Target, 2-amino-4-hydroxy-6-hydroxymethyldihydropteridine pyrophosphokinase from Prevotellaceae: MNMESKVILQKIRIKRMTHRIIIGIGSNFQPTENVRRAGALLTRLFHDCEWSPFVTTEPVGLHSDPFLNGLLRASTTLDEAEVNRLLKDAESRLGRTPTDKRNGKVVIDLDLMAFDGQRRHERNWLFPFQAQLLKALNDKPNNIIDII

Starting design, a 77-residue minibinder: SLREDAEEFMGDIRKLMRLAQNAADLREIIGEIDKEIPFLYDHHVRVSPDKPAMGRKYAFYAGRLQALKAEVEEMLS

This is the structural model for those sequences.
């Protein structure tokens, strides 16, 4: 088998192993700083990162500060279970605690919203801001996180 | 998109078919097609209840890959 064929086969195999993901990012505690910290970590964990704008939304619950929310679209060779485990570990490394959650304080939420085009957290997708963020991500993605 | 990804894959397979030098090369190509087809069928099954038009697109490209596989098998005969 010649070199050109080997390059084509490697391309096919790498792409087959590559998953496209969408990660939901949210914070209601020092949200600009904590979203920036999360963004830095996520760009080290995943490839081909594309960012929506970040928007402030009112919480569903009665006892919480407003959230800063955005979406990341990225690539990974990790399977879905590995991505979910990595995101949970990242939340802990960024300072999320069970005590804070009970008090309505969310240092960071990192949720796998889609894996290879298949939606997760379907109820979360029903919030109007998610459709707005997804449209912005599809129309004008940023290669660098942009929080303003 | 599904269309762009499927057309790229099929284009790459056709390049491999043109470069193939022996039966082992052709069997390796068949192997790559056989790895791609289950992905499309799994998505067809998963999305069809809620998004039947998208389900039909997955099934359409799975059929296109089966036809391409048959072309490679003919080259072996």
């Amino acid at each position: 088998m010649n070199m050109e064929s080997k390059v084509i086969l490697q391309k096919i195999r790498i792409k087959r192993m590559t998953h496209r993901i969408i990660i939901g990012i949210g914070s209601n505690f020092q949200p600009t700083e904590n979203v920036r910290r999360a963004g830095a970590l996520l760009t080290r964990l995943f490839h081909d990162c594309e960012w929506s704008p970040f928007v402030t939304t009112e919480p569903v619950g009665l006892h919480s500060d407003p959230f800063l929310n955005g979406l990341l679209r990225a690539s990974t060779t990790l399977d879905e279970a590995e991505v979910n485990r990595l995101l949970k570990d990242a939340e802990s490394r960024l300072g999320r605690t069970p005590t804070d959650k009970r008090n309505g304080k969310v240092v960071i939420d990192l949720d796998l919203m889609a894996f290879d085009g298949q939606r997760r957290h379907e109820r979360n997708w029903l919030f109007p801001f998610q459709a707005q963020l997804l449209k912005a991500l599809n129309d004008k993605p940023n290669n660098i996180i942009d929080i303003i | 998109s599904l269309r762009e990804d499927a057309e790229e894959f099929m284009g790459d397979i056709r390049k491999l078919m043109r470069l193939a030098q022996n039966a082992a090369d052709l069997r390796e190509i068949i192997g790559e097609i056989d790895k791609e087809i289950p992905f499309l069928y799994d998505h067809h099954v998963r999305v069809s209840p809620d998004k039947p038009a998208m389900g039909r697109k997955y099934a359409f490209y799975a059929g296109r890959l089966q036809a391409l596989k048959a072309e490679v098998e003919e080259m072996l005969s």

The starting site lay mainly along the target's N-terminal helix, where hydrophobic I8, L9 and I12 sat among positively charged K11, R13, K15 and R16. The binder's first two helices met it with F9, L16 and several acidic side chains. All structures and binding changes here came from computer modelling, and none was measured.

## Step 1: K35P

The K35P variant was predicted to lose affinity. K35, in the binder's second helix, had rested against target R16 despite their like charges. Proline only grazed R16, the pose shifted, and binder D5 lost its salt bridge to target K15. Proline also lacks a backbone NH, so it may have strained the helix. The starting sequence remained the working design.

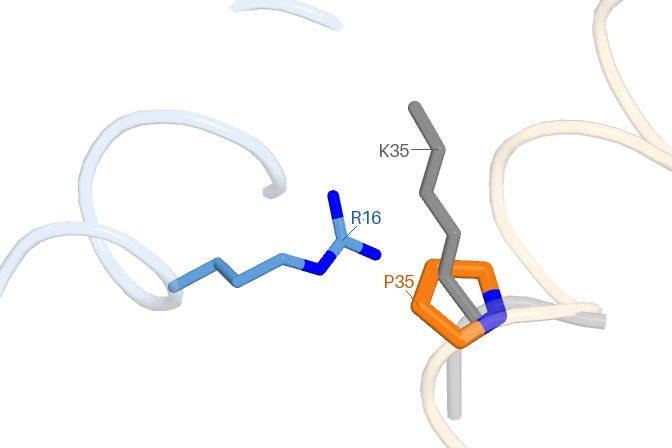
K35P near target R16, with the old binder overlaid on the new pose, the old side chain gray, the new one orange and target residues blue. Dashes in these pictures mark polar contacts in a single prediction; the discussion ignores those that don't recur across predictions.

## Step 2: K51L

In complex with the target, the K51L variant was predicted to bind more favorably than the working design. The loop lysine had no stable partner, whereas leucine settled against target D89 and R93, plausibly using their side-chain carbons as a nonpolar surface. The pose shifted too, and binder D5 swapped target K15 for R85. K51L was carried forward.

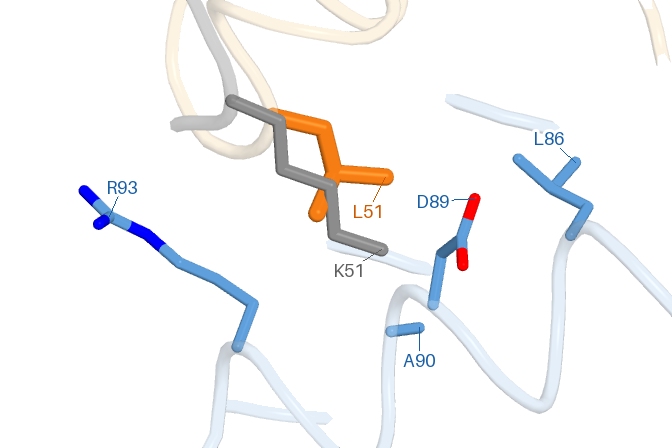
K51L with target L86, D89, A90 and R93, the old binder overlaid on the new pose.

## Step 3: I13M and L16F

With I13M and L16F in place, predicted binding was far weaker. Position 13, in the first helix, only brushed the target with either residue. L16 had fitted against target S5, I8 and L9, while phenylalanine left I8 and reached M1. The ring may have suited that patch poorly, but the effects could not be separated. Both were dropped.

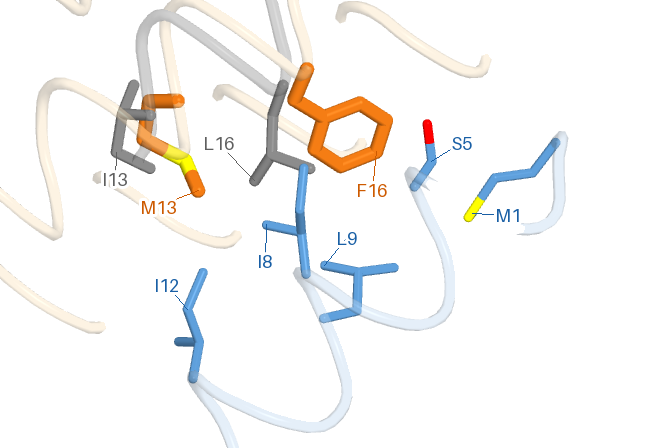
I13M and L16F with target M1, S5, I8, L9 and I12.

## Step 4: L16I

In the L16I variant, the computed interaction was weaker than in the working design. Isoleucine touched the same target residues, S5, I8 and L9, so the contacts did not explain the loss. Branching next to the backbone may have worsened the fit or the helix. Leucine stayed.

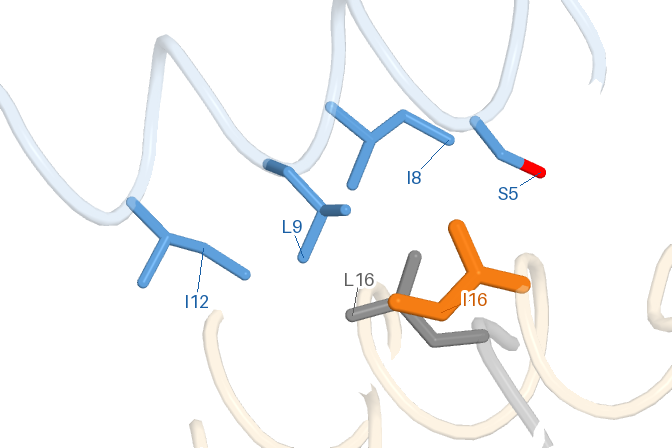
L16I with target S5, I8, L9 and I12.

## Step 5: D5Y

With D5Y, affinity was expected to fall sharply. D5, early in the first helix, had formed a salt bridge with target R85 while lying near acidic D79 and E82. Tyrosine merely skimmed target K15, and binder F39 and M54 lost packing contacts. A neutral ring seemed ill suited to these charged surroundings, and was discarded.

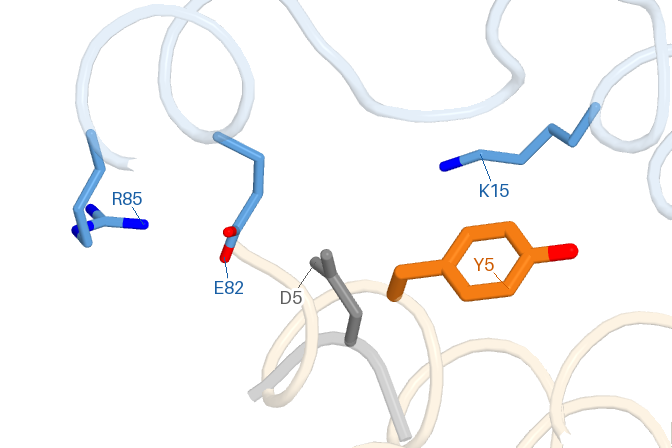
D5Y with target K15, E82 and R85.

## Step 6: E32G and E36Q

The E32G and E36Q variant was predicted to lose much of its affinity. E32 had lain against target L9 and paired with R13, while E36 paired with R16. The variant gave no reliable pose, so its contacts were unknown. Removing these second-helix charges and introducing a flexible glycine could both have contributed. Neither substitution was kept.

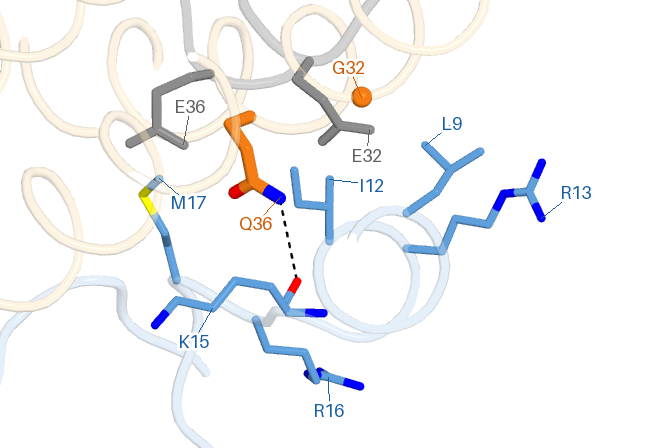
E32G and E36Q with target L9, I12, R13, K15, R16 and M17.

## Step 7: E36D and K57E

In simulations, the variant with E36D and K57E was predicted to bind more favorably than the working design. The shorter D36 preserved the salt bridge to target R16. In the third helix, K57 had lacked a lasting contact, but E57 paired with target R85, which binder D5 gave up. The charge reversal offered a plausible explanation, though it was not tested alone. Both joined the working design.

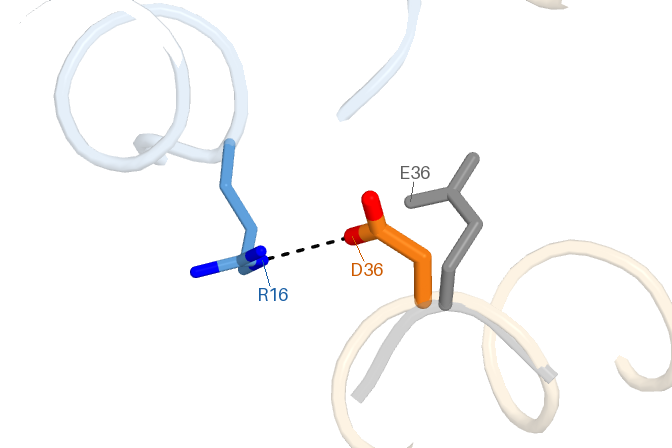
E36D beside target R16.

## Step 8: H43Q

With H43Q in place, modelled binding was much weaker. In the working design, second-helix H43 hydrogen-bonded to target T77 and leaned on L78. Glutamine bonded to target H47 instead, and binder F39 and R46 lost some packing. Histidine probably mattered for offering both a polar group and a flat ring, and it was retained.

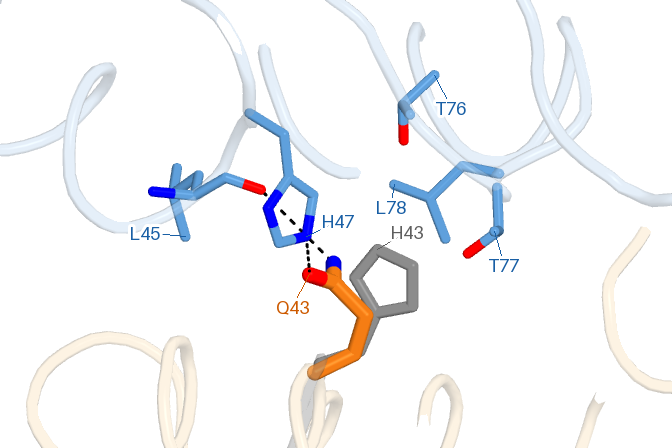
H43Q with target L45, H47, T76, T77 and L78.

## Step 9: R46E and D50E

In the variant with R46E and D50E, the predicted interaction was far weaker. Late in the second helix, R46 had hydrogen-bonded to target H47 and the R44 backbone. D50 had touched target L41, formed a salt bridge with R44 and made a backbone hydrogen bond to R93. Neither glutamate held a contact, and the pose moved. This polar network appeared sensitive to charge, reach or both, and the pair was rejected.

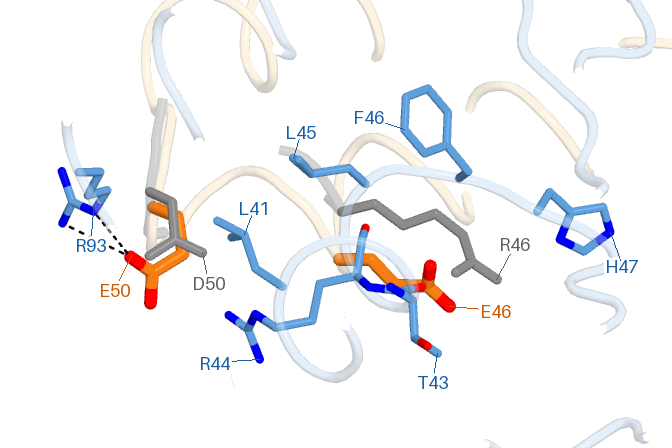
R46E and D50E with target L41, T43, R44, L45, F46, H47 and R93.

## Step 10: F9Y and K35R

Given F9Y and K35R, affinity was expected to drop steeply. Tyrosine still met target I12, and arginine still lay against the like-charged R16. Binder D12 lost touch with target I12, and binder Y58 lost a hydrogen bond to target E82. These changes did not clearly explain so large a loss, and neither substitution was adopted.

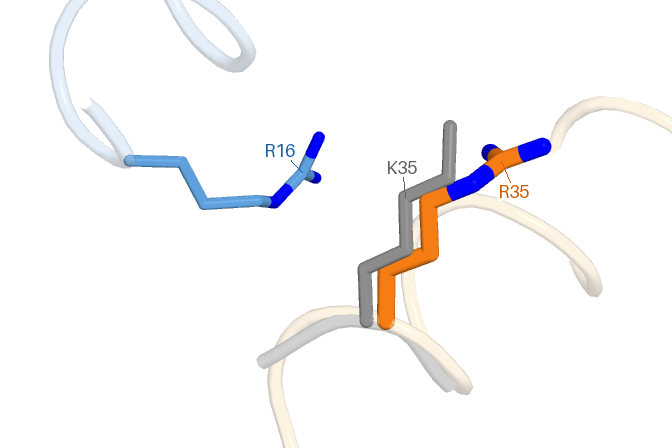
K35R beside target R16.

## Step 11: D5R

The D5R variant was predicted to gain affinity. By then D5 paired with target K15 but remained near acidic D79. Arginine formed a salt bridge with target E82 and hydrogen-bonded to the backbones of K15 and T77. Its length and positive charge apparently served where tyrosine had not, even though binder L2 and Y58 lost hydrogen bonds to E82. D5R entered the working design.

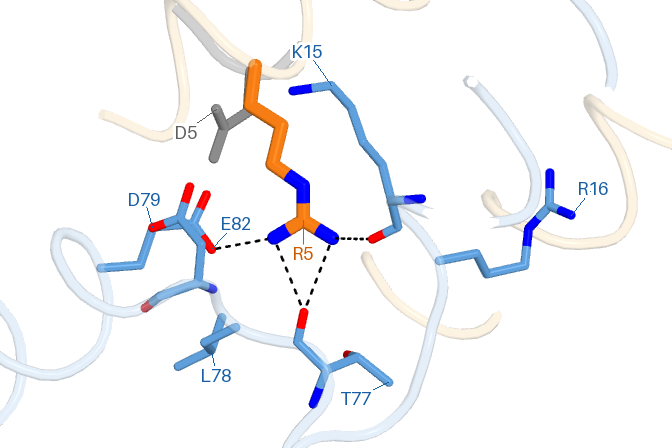
D5R with target K15, R16, T77, L78, D79 and E82.

## Step 12: K35L

In the modelled complex, the K35L variant was expected to bind about as favorably as the working design. Leucine kept the contact with target R16 and removed the like charge near R13 and R16. Lysine's charge therefore seemed to matter little, and K35 stayed.

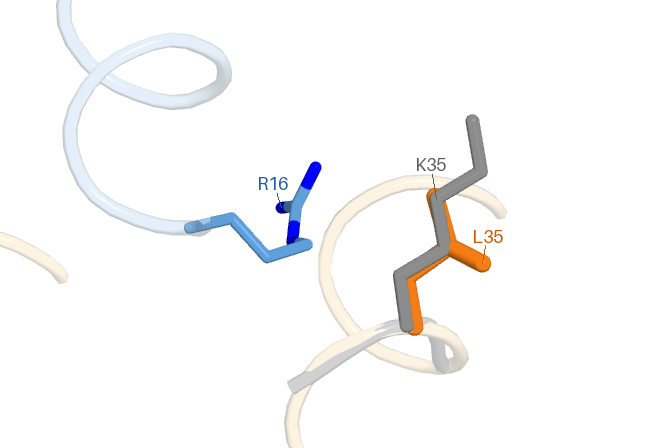
K35L beside target R16.

## Step 13: A6M and P38A

With A6M and P38A in place, predicted binding was stronger. Neither position had a persistent target contact before or after, though binder F39 moved from target R16 to L78. Removing a proline from the second helix might have improved its geometry, but the contacts gave no direct explanation and neither substitution was isolated. Both were carried forward.

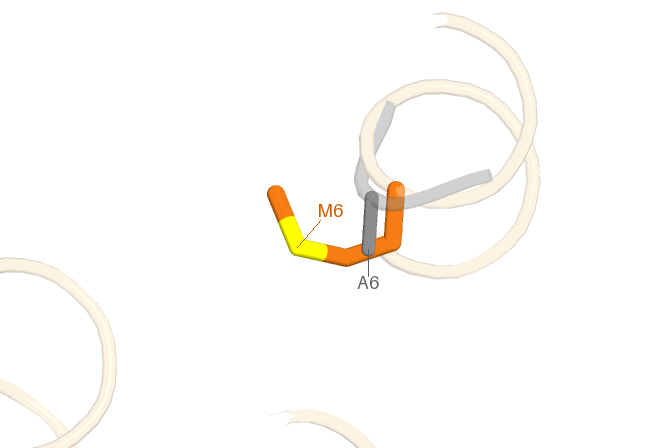
A6M, with no target residue close enough to be drawn.

## Step 14: H43S

In the H43S variant, the computed interaction was weaker. Serine lost the hydrogen bond to target T77 and scarcely reached L78, while binder R46 and M54 lost packing. As with glutamine, being polar seemed insufficient without the ring. H43 remained.

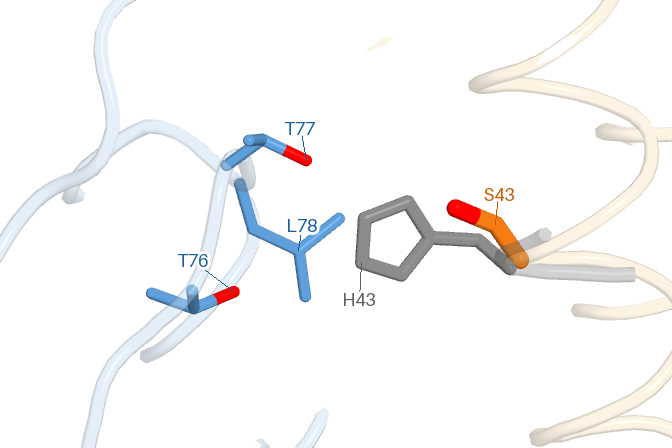
H43S with target T76, T77 and L78.

## Step 15: L16W and E32Y

With L16W and E32Y, affinity was expected to decrease greatly. Tryptophan exchanged target S5 for I12. Tyrosine touched target L9, I12 and R16 and hydrogen-bonded to R13, but gave up glutamate's salt bridges to R13 and R16. Binder D12 also lost contact with target I8 and I12. Crowding and lost charge pairing were both plausible causes, and the pair was dropped.

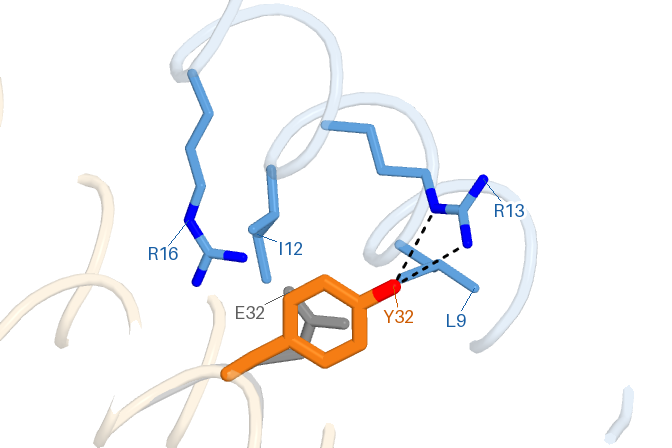
E32Y with target L9, I12, R13 and R16.

## Step 16: Y58K

The Y58K variant was predicted to lose a great deal of affinity. Third-helix Y58 had only brushed target L78, and lysine made no stable contact. Yet binder R5 lost its bond to target T77, and binder F39 left target L78. The ring may have supported neighboring side chains, and it was kept.

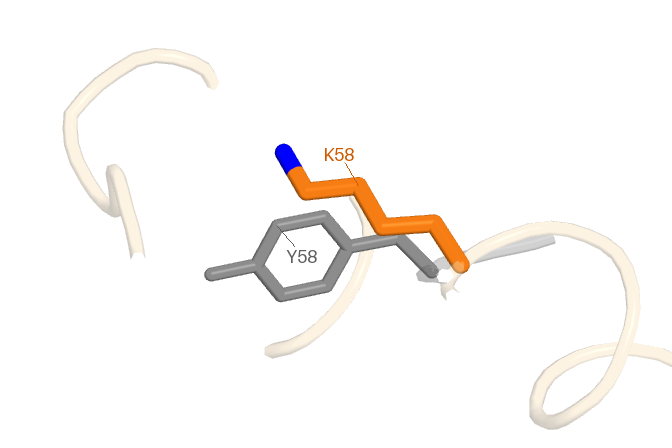
Y58K with the old binder overlaid on the new pose and no target residue near enough to be drawn.

## Step 17: D36N

In simulations, the D36N variant was predicted to bind about as well as the working design. Asparagine replaced the salt bridge to target R16 with a hydrogen bond and close packing, suggesting that a neutral polar partner sufficed here. D36 stayed.

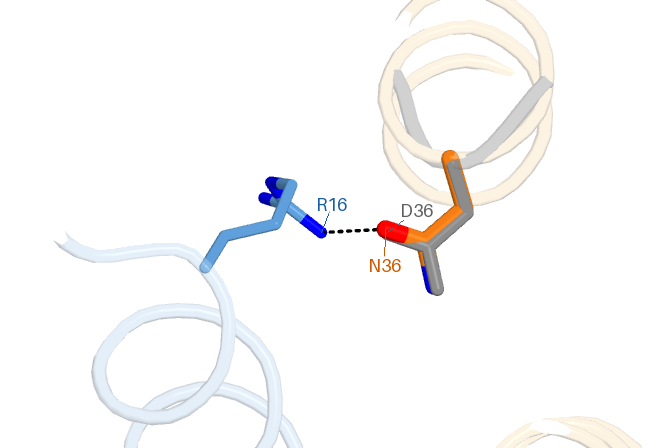
D36N beside target R16.

## Step 18: K15L and E32L

With K15L and E32L in place, modelled binding was weaker. Binder position 15 touched target I8 either way. L32 lay against target L9 and I12 and kept the backbone hydrogen bond to R16, but lost the salt bridges to R13 and R16. That was a plausible cause, though K15L could have contributed. Neither was kept.

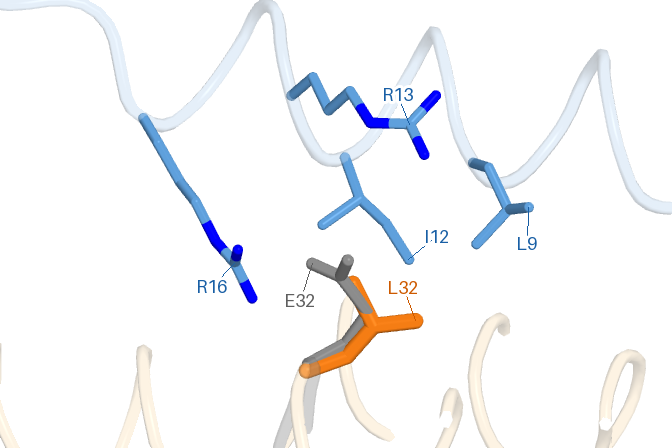
E32L with target L9, I12, R13 and R16.

## Step 19: E8F

In the E8F variant, the predicted interaction was about as strong as before. First-helix E8 had formed salt bridges with target K11 and K15, while phenylalanine found no regular partner. Those bridges apparently added little, perhaps because water competed for the charges. E8 was left in place.

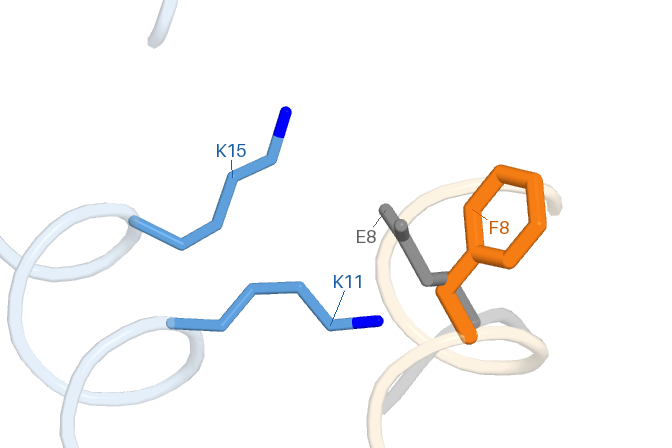
E8F with target K11 and K15.

## The resulting design

The best design overall carried D5R, A6M, E36D, P38A, K51L and K57E. It had a confidently modelled interface and was predicted to bind far better than the start.

Final sequence: SLRERMEEFMGDIRKLMRLAQNAADLREIIGEIDKDIAFLYDHHVRVSPDLPAMGREYAFYAGRLQALKAEVEEMLS

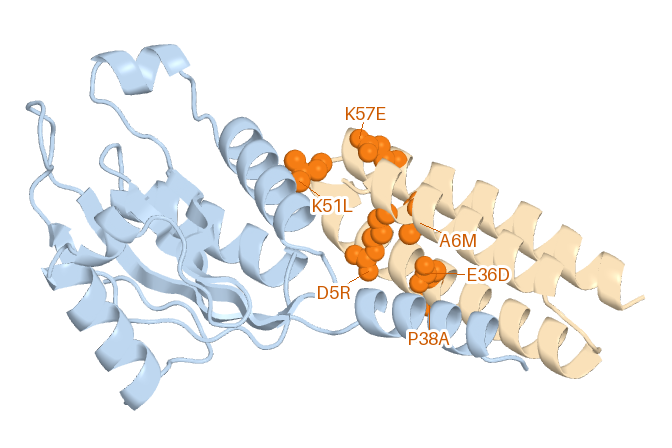
The whole final complex, with the target pale blue, the binder pale orange and side chains differing from the start as orange spheres.

Along the target's N-terminal helix, the predictions favored leucine at binder position 16 against I8 and L9, with F9 against I12. They also favored keeping E32 facing target R13 and R16, although it was only ever changed alongside another residue. Position 36 accepted aspartate or asparagine, and the charges at 8 and 35 appeared dispensable.

Across the rest of the site, they favored a long positive side chain at binder position 5 for target E82, histidine at 43 for T77 and L78, and leucine at 51 against D89 and R93. The preferred design also kept R46 and D50 around target R44, an acid at 57 for R85, and a supporting tyrosine at 58. Changes to avoid, by these predictions, included proline at 35, tyrosine at 5, isoleucine at 16, glutamine or serine at 43, lysine at 58, and the combinations that put an aromatic ring at 16 or removed the charge at 32.